Researcher: Which surface of the target, a bacterial NYN domain-containing protein, does this 73-residue minibinder cover?

Target: MRDKETIAVFIDADNAPAQKIDKVLSELARYGVVNIRKAYGNWKNQNLKPWEDVLHEFAIQPIQQFDLTKGKNATDMALVIDVMDVLYTKDIDVICLVSSDCDFTPLVTRTLADGKFVIGFGERKAPLAFVNSWREKSTFSFC

Starting binder: SRIERMRRIAERLAEIVERLAEENPDASEEEFERLVEREWEREFGGDRFFKRFYPFFRYLMRKYFRAVLAERQ

Structure prediction before any mutation:
């Protein structure tokens, strides 16, 4: 039996505040070891400049998104493929999703069906169904 | 590899979305979703891997077809 749960963190940088990631990682450290730390975005976008120091400081791997249509859904492809790969191949106990985008409900539902725990960090405005799919006692809002 | 297979499936699903969008320029989002899912089932309905991870593929593709429909406005 492992001493602590293993955690994979998937950050939607286009929809998450860089200045709050230190708190997110501190909270996750209470539950286990964060083995995977990935942030997805279009890193040439000036709105993501606050991430520059945060990625380095917290050893978060930046993953470049690719736009097939103007400004939409490219981050979701890379992020979703990585989540599927973790669910299929990795001995990870907890999937953590960091995003204000409430469309992640189908991913949360499928992750729970695979017997993994899900921790989410997002705004309180998330749809009730998305919030209710999370099994973690300390679901948070950035607001 | 598994990631390559996932990517190839997603790319093919997206090609189907793009084709059906060109063929059905006036379809509502609901009508378009039904057309797309019917075509996906026809091509991938026998693929065990696709069926296991269908919720993930469907999530990706719903974002894609919404973006495609939005470009028409």
């Amino acid at each position: 039996m492992r001493d602590k749960e293993t955690i994979a963190v998937f950050i939607d940088a286009d929809n998450a505040p860089a200045q709050k990631i230190d708190k997110v990682l501190s909270e996750l450290a209470r539950y286990g070891v964060v083995n995977i730390r990935k942030a997805y975005g279009n890193w040439k976008n000036q709105n993501l400049k606050p991430w520059e120091d945060v990625l380095h400081e917290f050893a978060i791997q930046p993953i470049q998104q690719f736009d097939l249509t103007k400004g939409k859904n490219a981050t979701d492809m890379a992020l979703v493929i990585d989540v599927m790969d973790v669910l299929y191949t990795k001995d990870i106990d907890v999937i953590c999703l960091v995003s204000s985008d409430c469309d992640f409900t189908p991913l949360v539902t499928r992750t729970l069906a695979d017997g993994k725990f899900v921790i989410g960090f997002g705004e309180r405005k998330a749809p009730l169904a998305f919030v209710n799919s999370w099994r973690e006692k300390s679901t948070f809002s950035f607001c | 590899s598994r990631i390559e297979r996932m990517r190839r499936i997603a790319e093919r699903l997206a090609e189907i979305v793009e084709r059906l969008a060109e063929e059905n320029p006036d379809a509502s989002e609901e009508e378009f979703e039904r057309l797309v899912e019917r075509e996906w089932e026809r091509e991938f309905g026998g693929d065990r891997f696709f069926k296991r991870f269908y919720p993930f593929f469907r999530y990706l593709m719903r974002k894609y077809f919404r973006a495609v429909l939005a470009e028409r406005q």

Modeller: A largely helical patch, where the target's hydrophobic V80, M84, L87 and Y88 are flanked by acidic D76, D85 and D103. The binder meets it with helices 1 and 3. Every structure and change in binding here is computed, not measured.

Researcher: Evaluate F53K with L60K: better, worse or equivalent?

Modeller: Far worse, by prediction. On helix 3, F53 rests against target M84 and Y88, and L60 against target D76, M77 and V80. The variant has no reliable pose, but burying two charges there is plausibly costly.

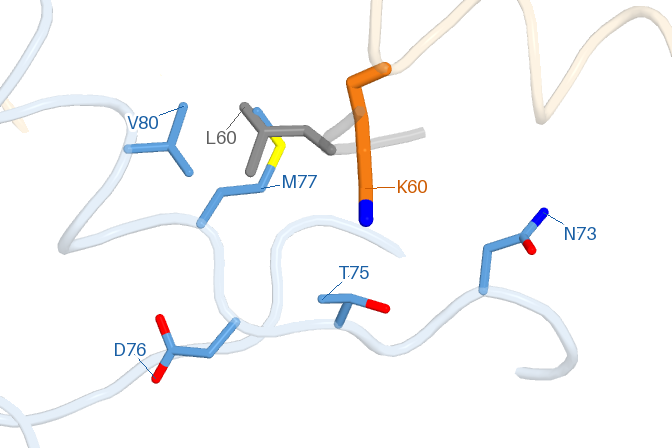
L60K near target D76, M77 and V80, with the old side chain gray, the new one orange and target residues blue. Here and below, any dashes link polar atoms that lie close in one sampled model; the text counts only contacts that most of the models share.

Researcher: What would you expect from A67E?

Modeller: Expect roughly unchanged binding. Either side chain at this helix 3 position only grazes target K72 and N73, and the edit is not kept.

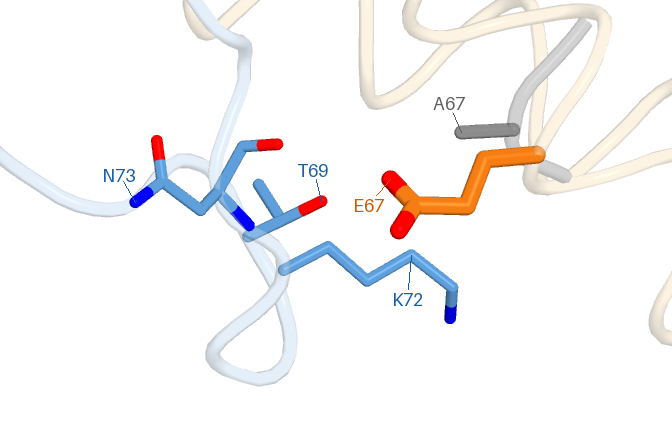
A67E near target T69, K72 and N73.

Researcher: Is Y59V worth synthesizing for tighter binding?

Modeller: No, it is predicted to bind worse. Y59 on helix 3 spreads across target D76, V80, D103, F104, P106 and L107. Valine is probably too small to span that patch, though the variant's placement is uncertain.

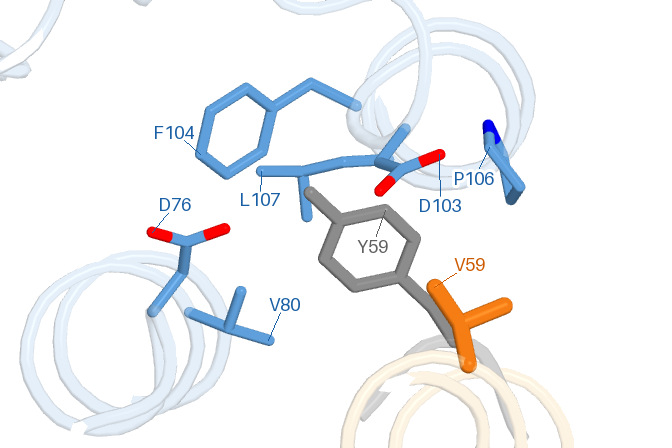
Y59V near target V80, F104 and L107.

Researcher: Can Y59D with K63F out-bind the starting design?

Modeller: No, it is predicted to fall short. The pair removes the tyrosine ring and, a turn along, the lysine's salt bridges to target D76, D101 and D103. Either loss could matter, and no dependable pose emerges.

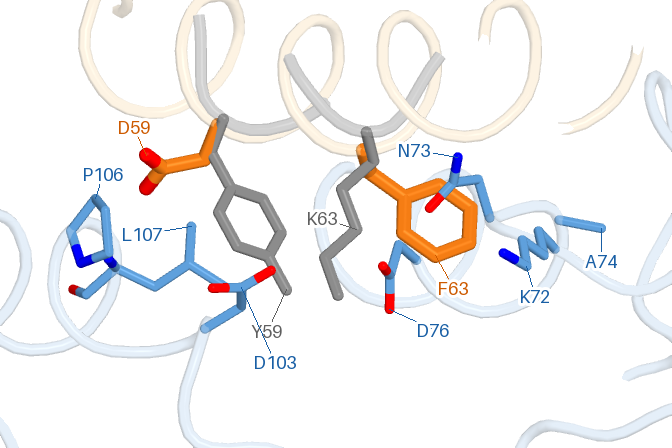
Y59D and K63F, laid onto the earlier design's pose, near target D76, D103 and L107.

Researcher: Is I3K better, worse or equivalent?

Modeller: Better, as modelled. On helix 1, I3 touches target D85. Lysine keeps that contact, reaches target I81 and forms a salt bridge with target D82, apparently outweighing repulsion from the target's nearby K38. This becomes the working design.

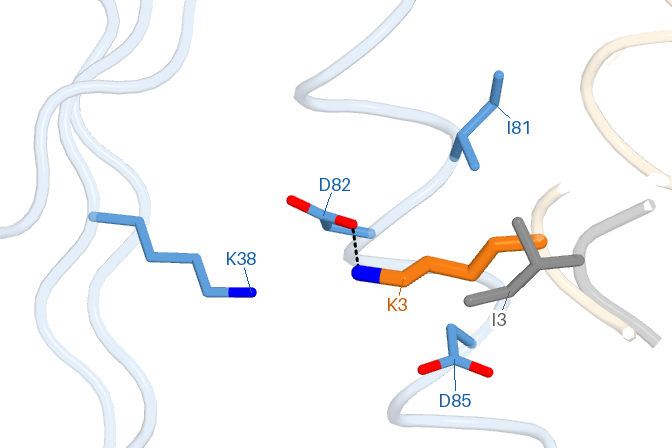
I3K near target K38, I81, D82 and D85.

Researcher: What should I expect from R2W with L60V?

Modeller: Expect much weaker binding. R2 on helix 1 pairs with target D85 and leans on target Y88, while L60 meets target D76, M77 and V80. Losing the charge or shortening the leucine might be responsible, but the variant cannot be placed reliably.

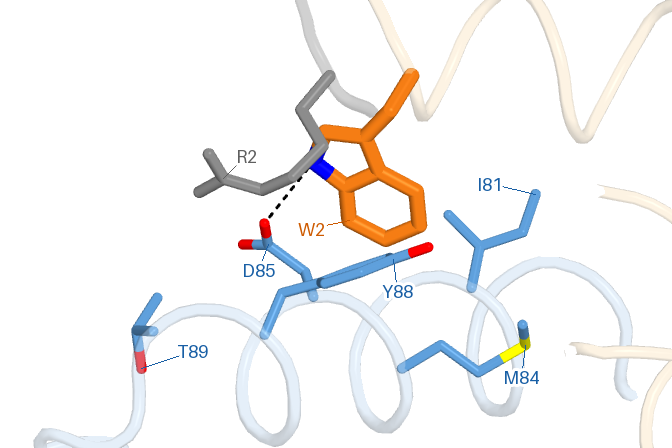
R2W near target D85 and Y88.

Researcher: Is R2P with Y64Q worth making?

Modeller: Yes, likely, since predicted binding improves. Proline keeps the contact with target Y88 but gives up the salt bridge. On helix 3, Y64 lies against target L68, whereas glutamine just brushes target N73. Binder M6 also trades target I81 for Y88. These contacts don't readily explain the gain, and neither edit can take sole credit. Both carry forward.

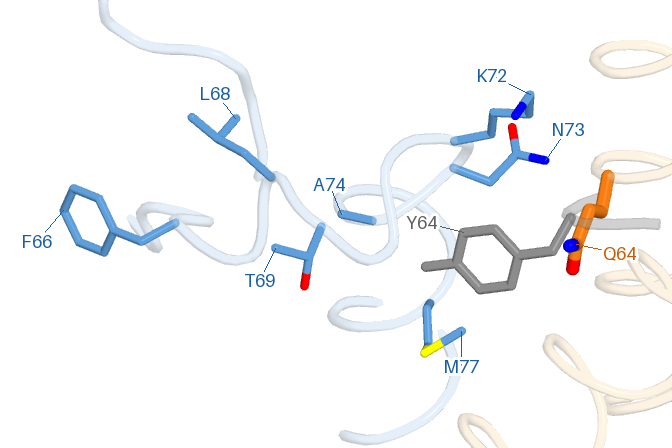
Y64Q near target L68 and N73.

Researcher: Can Y59F with R66W out-bind the working design?

Modeller: No, its computed binding is weaker. Phenylalanine still meets target V80, D103 and F104 but loses tyrosine's hydrogen bond to target D101. On helix 3, R66 forms a salt bridge with target D103, while tryptophan finds no lasting contact. Either lost polar link could contribute.

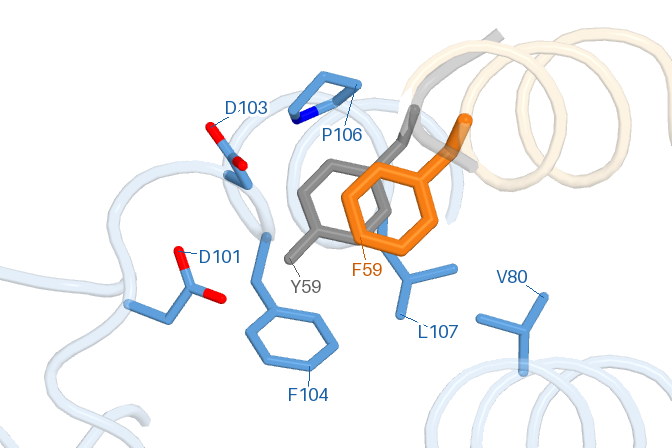
Y59F near target V80, D101, D103 and F104.

Researcher: How does F53M compare?

Modeller: Equivalent, by prediction. Methionine covers target M84, L87 and Y88 just as the ring does, suggesting that a flexible hydrophobic chain can serve here. F53 stays.

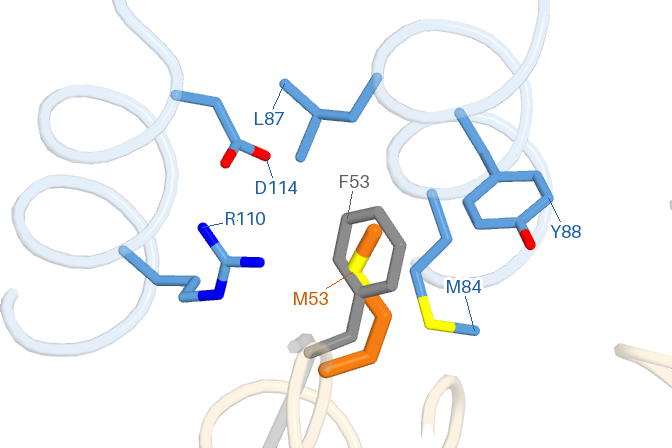
F53M near target M84, L87 and Y88.

Researcher: What would F56S do?

Modeller: Expect far weaker binding. F56 on helix 3 nestles among target V80, V83, M84 and L87. Of these, serine retains only M84, and its new hydrogen bond to target T111 seems a poor exchange for the lost packing.

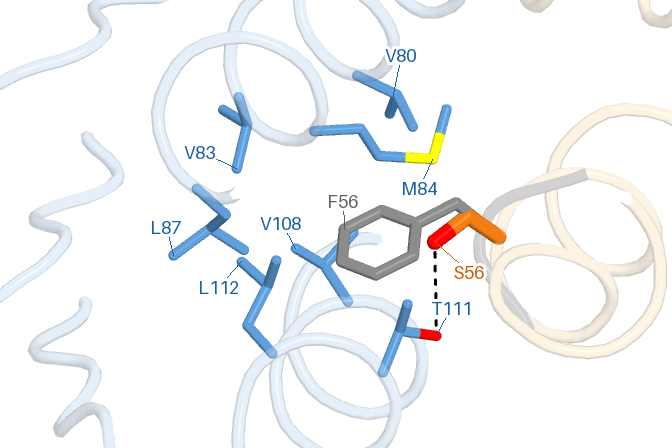
F56S near target V80, M84, L87 and T111.

Researcher: Is F53S with F56L worth synthesizing?

Modeller: No, it is predicted to bind far worse. The two rings together cover target V80, V83, M84, L87 and Y88. Smaller replacements may leave that surface underfilled, though there is no trustworthy pose to check.

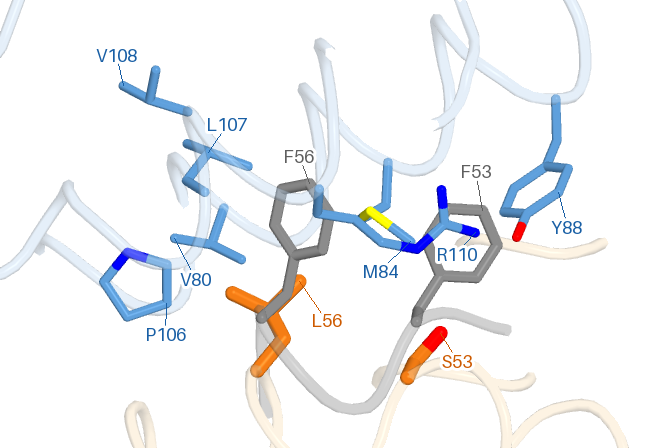
F53S and F56L near target V80, M84 and Y88.

Researcher: Can F56H beat the working design?

Modeller: Yes, the prediction says it can. Histidine loses target V83 but holds V80, M84 and L87, adds target L112 and D114, and hydrogen bonds to the L112 backbone. A polar ring may suit this border between hydrophobic and polar surface. Binder Y59 also shifts onto target V108 and L112, losing its bond to target D101. The edit is kept.

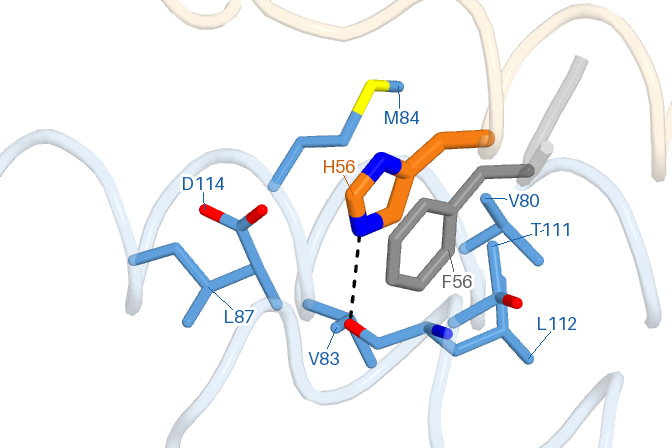
F56H near target M84, L112 and D114.

Researcher: Evaluate M6L with F49L.

Modeller: A better binder, as computed. On helix 1, L6 keeps methionine's contacts with target M84 and D85 but leaves target Y88. On helix 3, L49 touches that tyrosine as phenylalanine does. The contacts offer no clear reason for the gain, and the edits join the working design together.

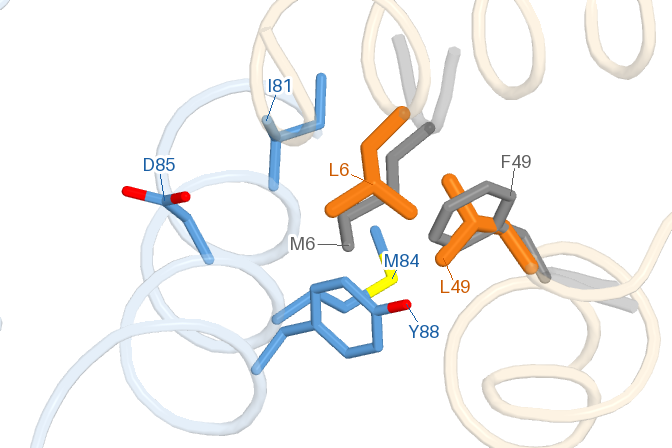
M6L and F49L near target M84, D85 and Y88.

Researcher: What do you expect of F53I with Q64N?

Modeller: Expect much weaker binding. F53 sits against target M84, L87 and Y88, while Q64 lies at the margin by target N73. Isoleucine branches close to the backbone and may fit poorly, but the pose is unresolved and neither edit is isolated.

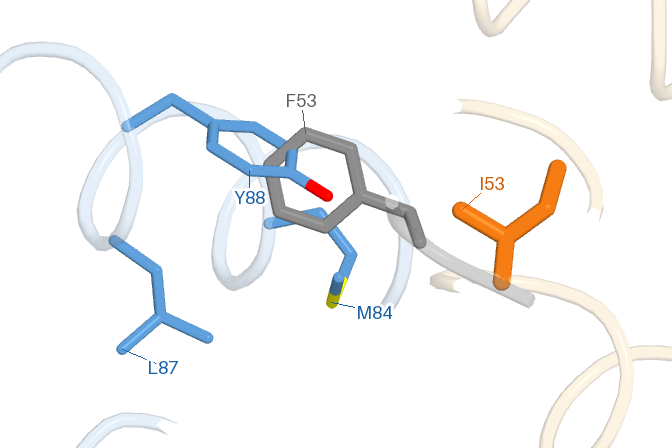
F53I near target M84, L87 and Y88.

Researcher: Is Y59F with A67E worth making?

Modeller: Probably not, as predicted binding looks unchanged. Phenylalanine keeps target V80, V108 and L112 and adds D103 and F104, so the hydroxyl seems dispensable in this design. Alanine skims target N73, and glutamate also skims target K70 and K72. Neither edit is kept.

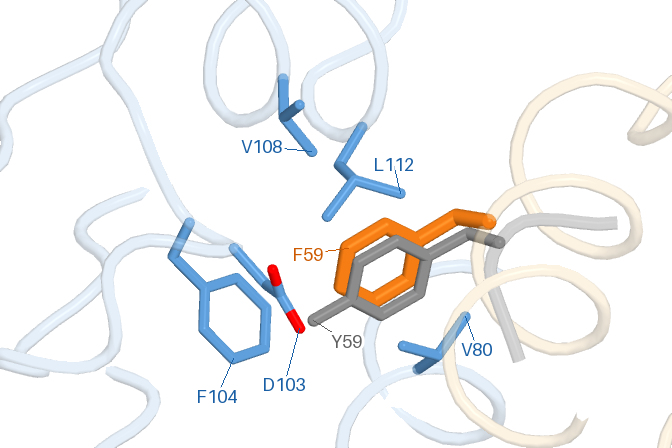
Y59F near target V80, F104, V108 and L112.

Researcher: Can A67E alone out-bind the working design now?

Modeller: No, it is predicted to tie. Where alanine hardly reaches target N73, glutamate hydrogen bonds to the backbone of target K72 and N73. Those bonds may merely replace ones to water. A67 stays.

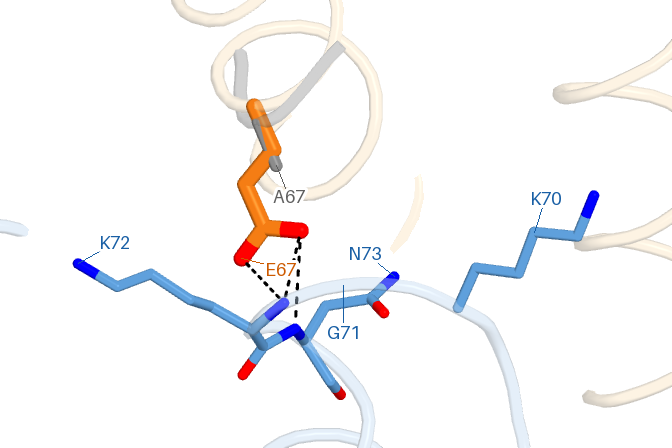
A67E near target K70, K72 and N73.

Researcher: Is R7I with L60F better, worse or equivalent?

Modeller: Far worse, as modelled. Position 7 on helix 1 touches target I81 either way. F60 keeps target D76 and M77 but loses V80, as does binder H56. The larger ring may disturb the fit, although R7I could share the blame.

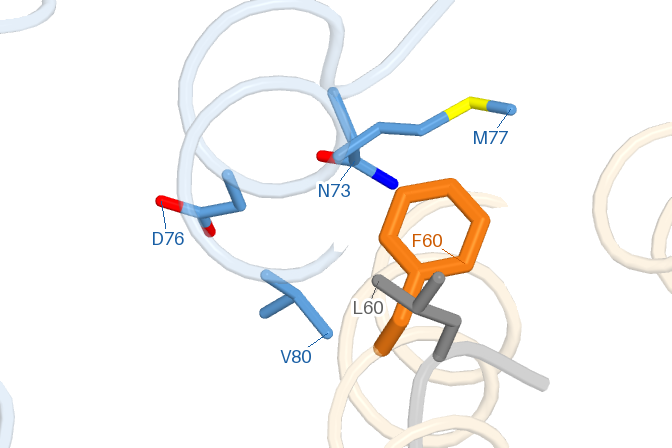
L60F near target D76, M77 and V80.

Researcher: What would you expect from L49W with F53Y?

Modeller: Expect a large drop in binding. W49 still meets target Y88, but Y53 loses it while retaining target M84 and L87. Binder K63 also loses its salt bridge to target D103. Added bulk from either edit may displace helix 3.

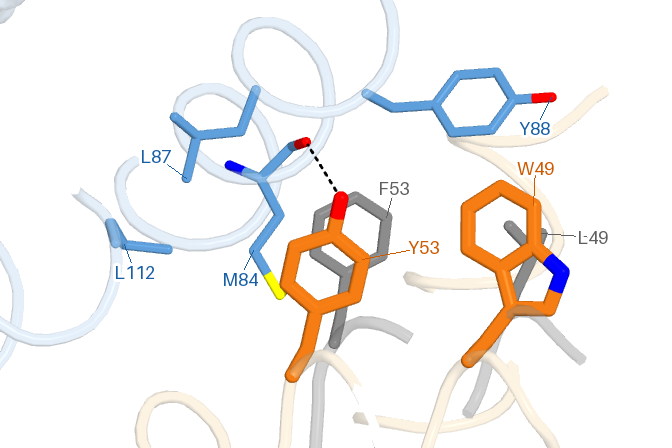
L49W and F53Y near target M84, L87 and Y88.

Researcher: Which design is best overall?

Modeller: The one carrying R2P, I3K, M6L, F49L, F56H and Y64Q. It is predicted to bind far better than the start, with a confidently modelled interface.

Its sequence: SPKERLRRIAERLAEIVERLAEENPDASEEEFERLVEREWEREFGGDRLFKRFYPHFRYLMRKQFRAVLAERQ

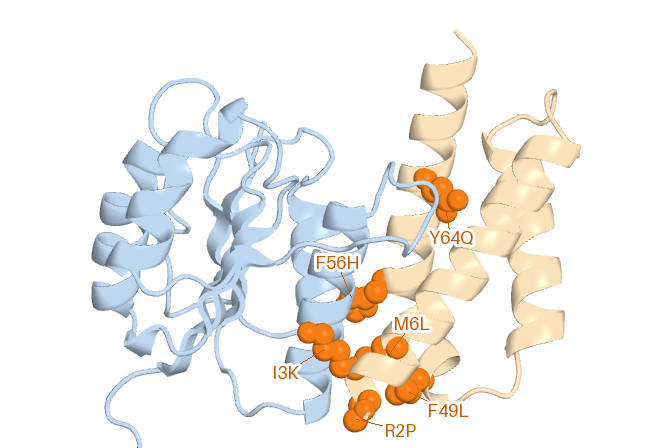
The whole final complex, with the target pale blue, the binder pale orange and side chains that differ from the start as orange spheres.

Researcher: What does this target want from a binder?

Modeller: The predictions favor closely fitted hydrophobic cover of the target helix from M77 to Y88. On the binder, that means phenylalanine or methionine at 53, an aromatic ring at 59 and leucine at 60, supported by leucines at 6 and 49. At 56 they favor histidine, which both packs and hydrogen bonds.

Around that core they favor positive side chains facing the target's acids: binder K3 with target D82, binder K63 with target D76, D101 and D103, and binder R66 with target D103. Only K3 has a single-edit trial behind it. Glutamate at binder position 67 brings no predicted gain, even when it adds hydrogen bonds.

They argue against small side chains at binder positions 56 and 59. On the less certain evidence of paired edits, they also disfavor lysine, serine, isoleucine or tyrosine at 53, and lysine, valine or phenylalanine at 60.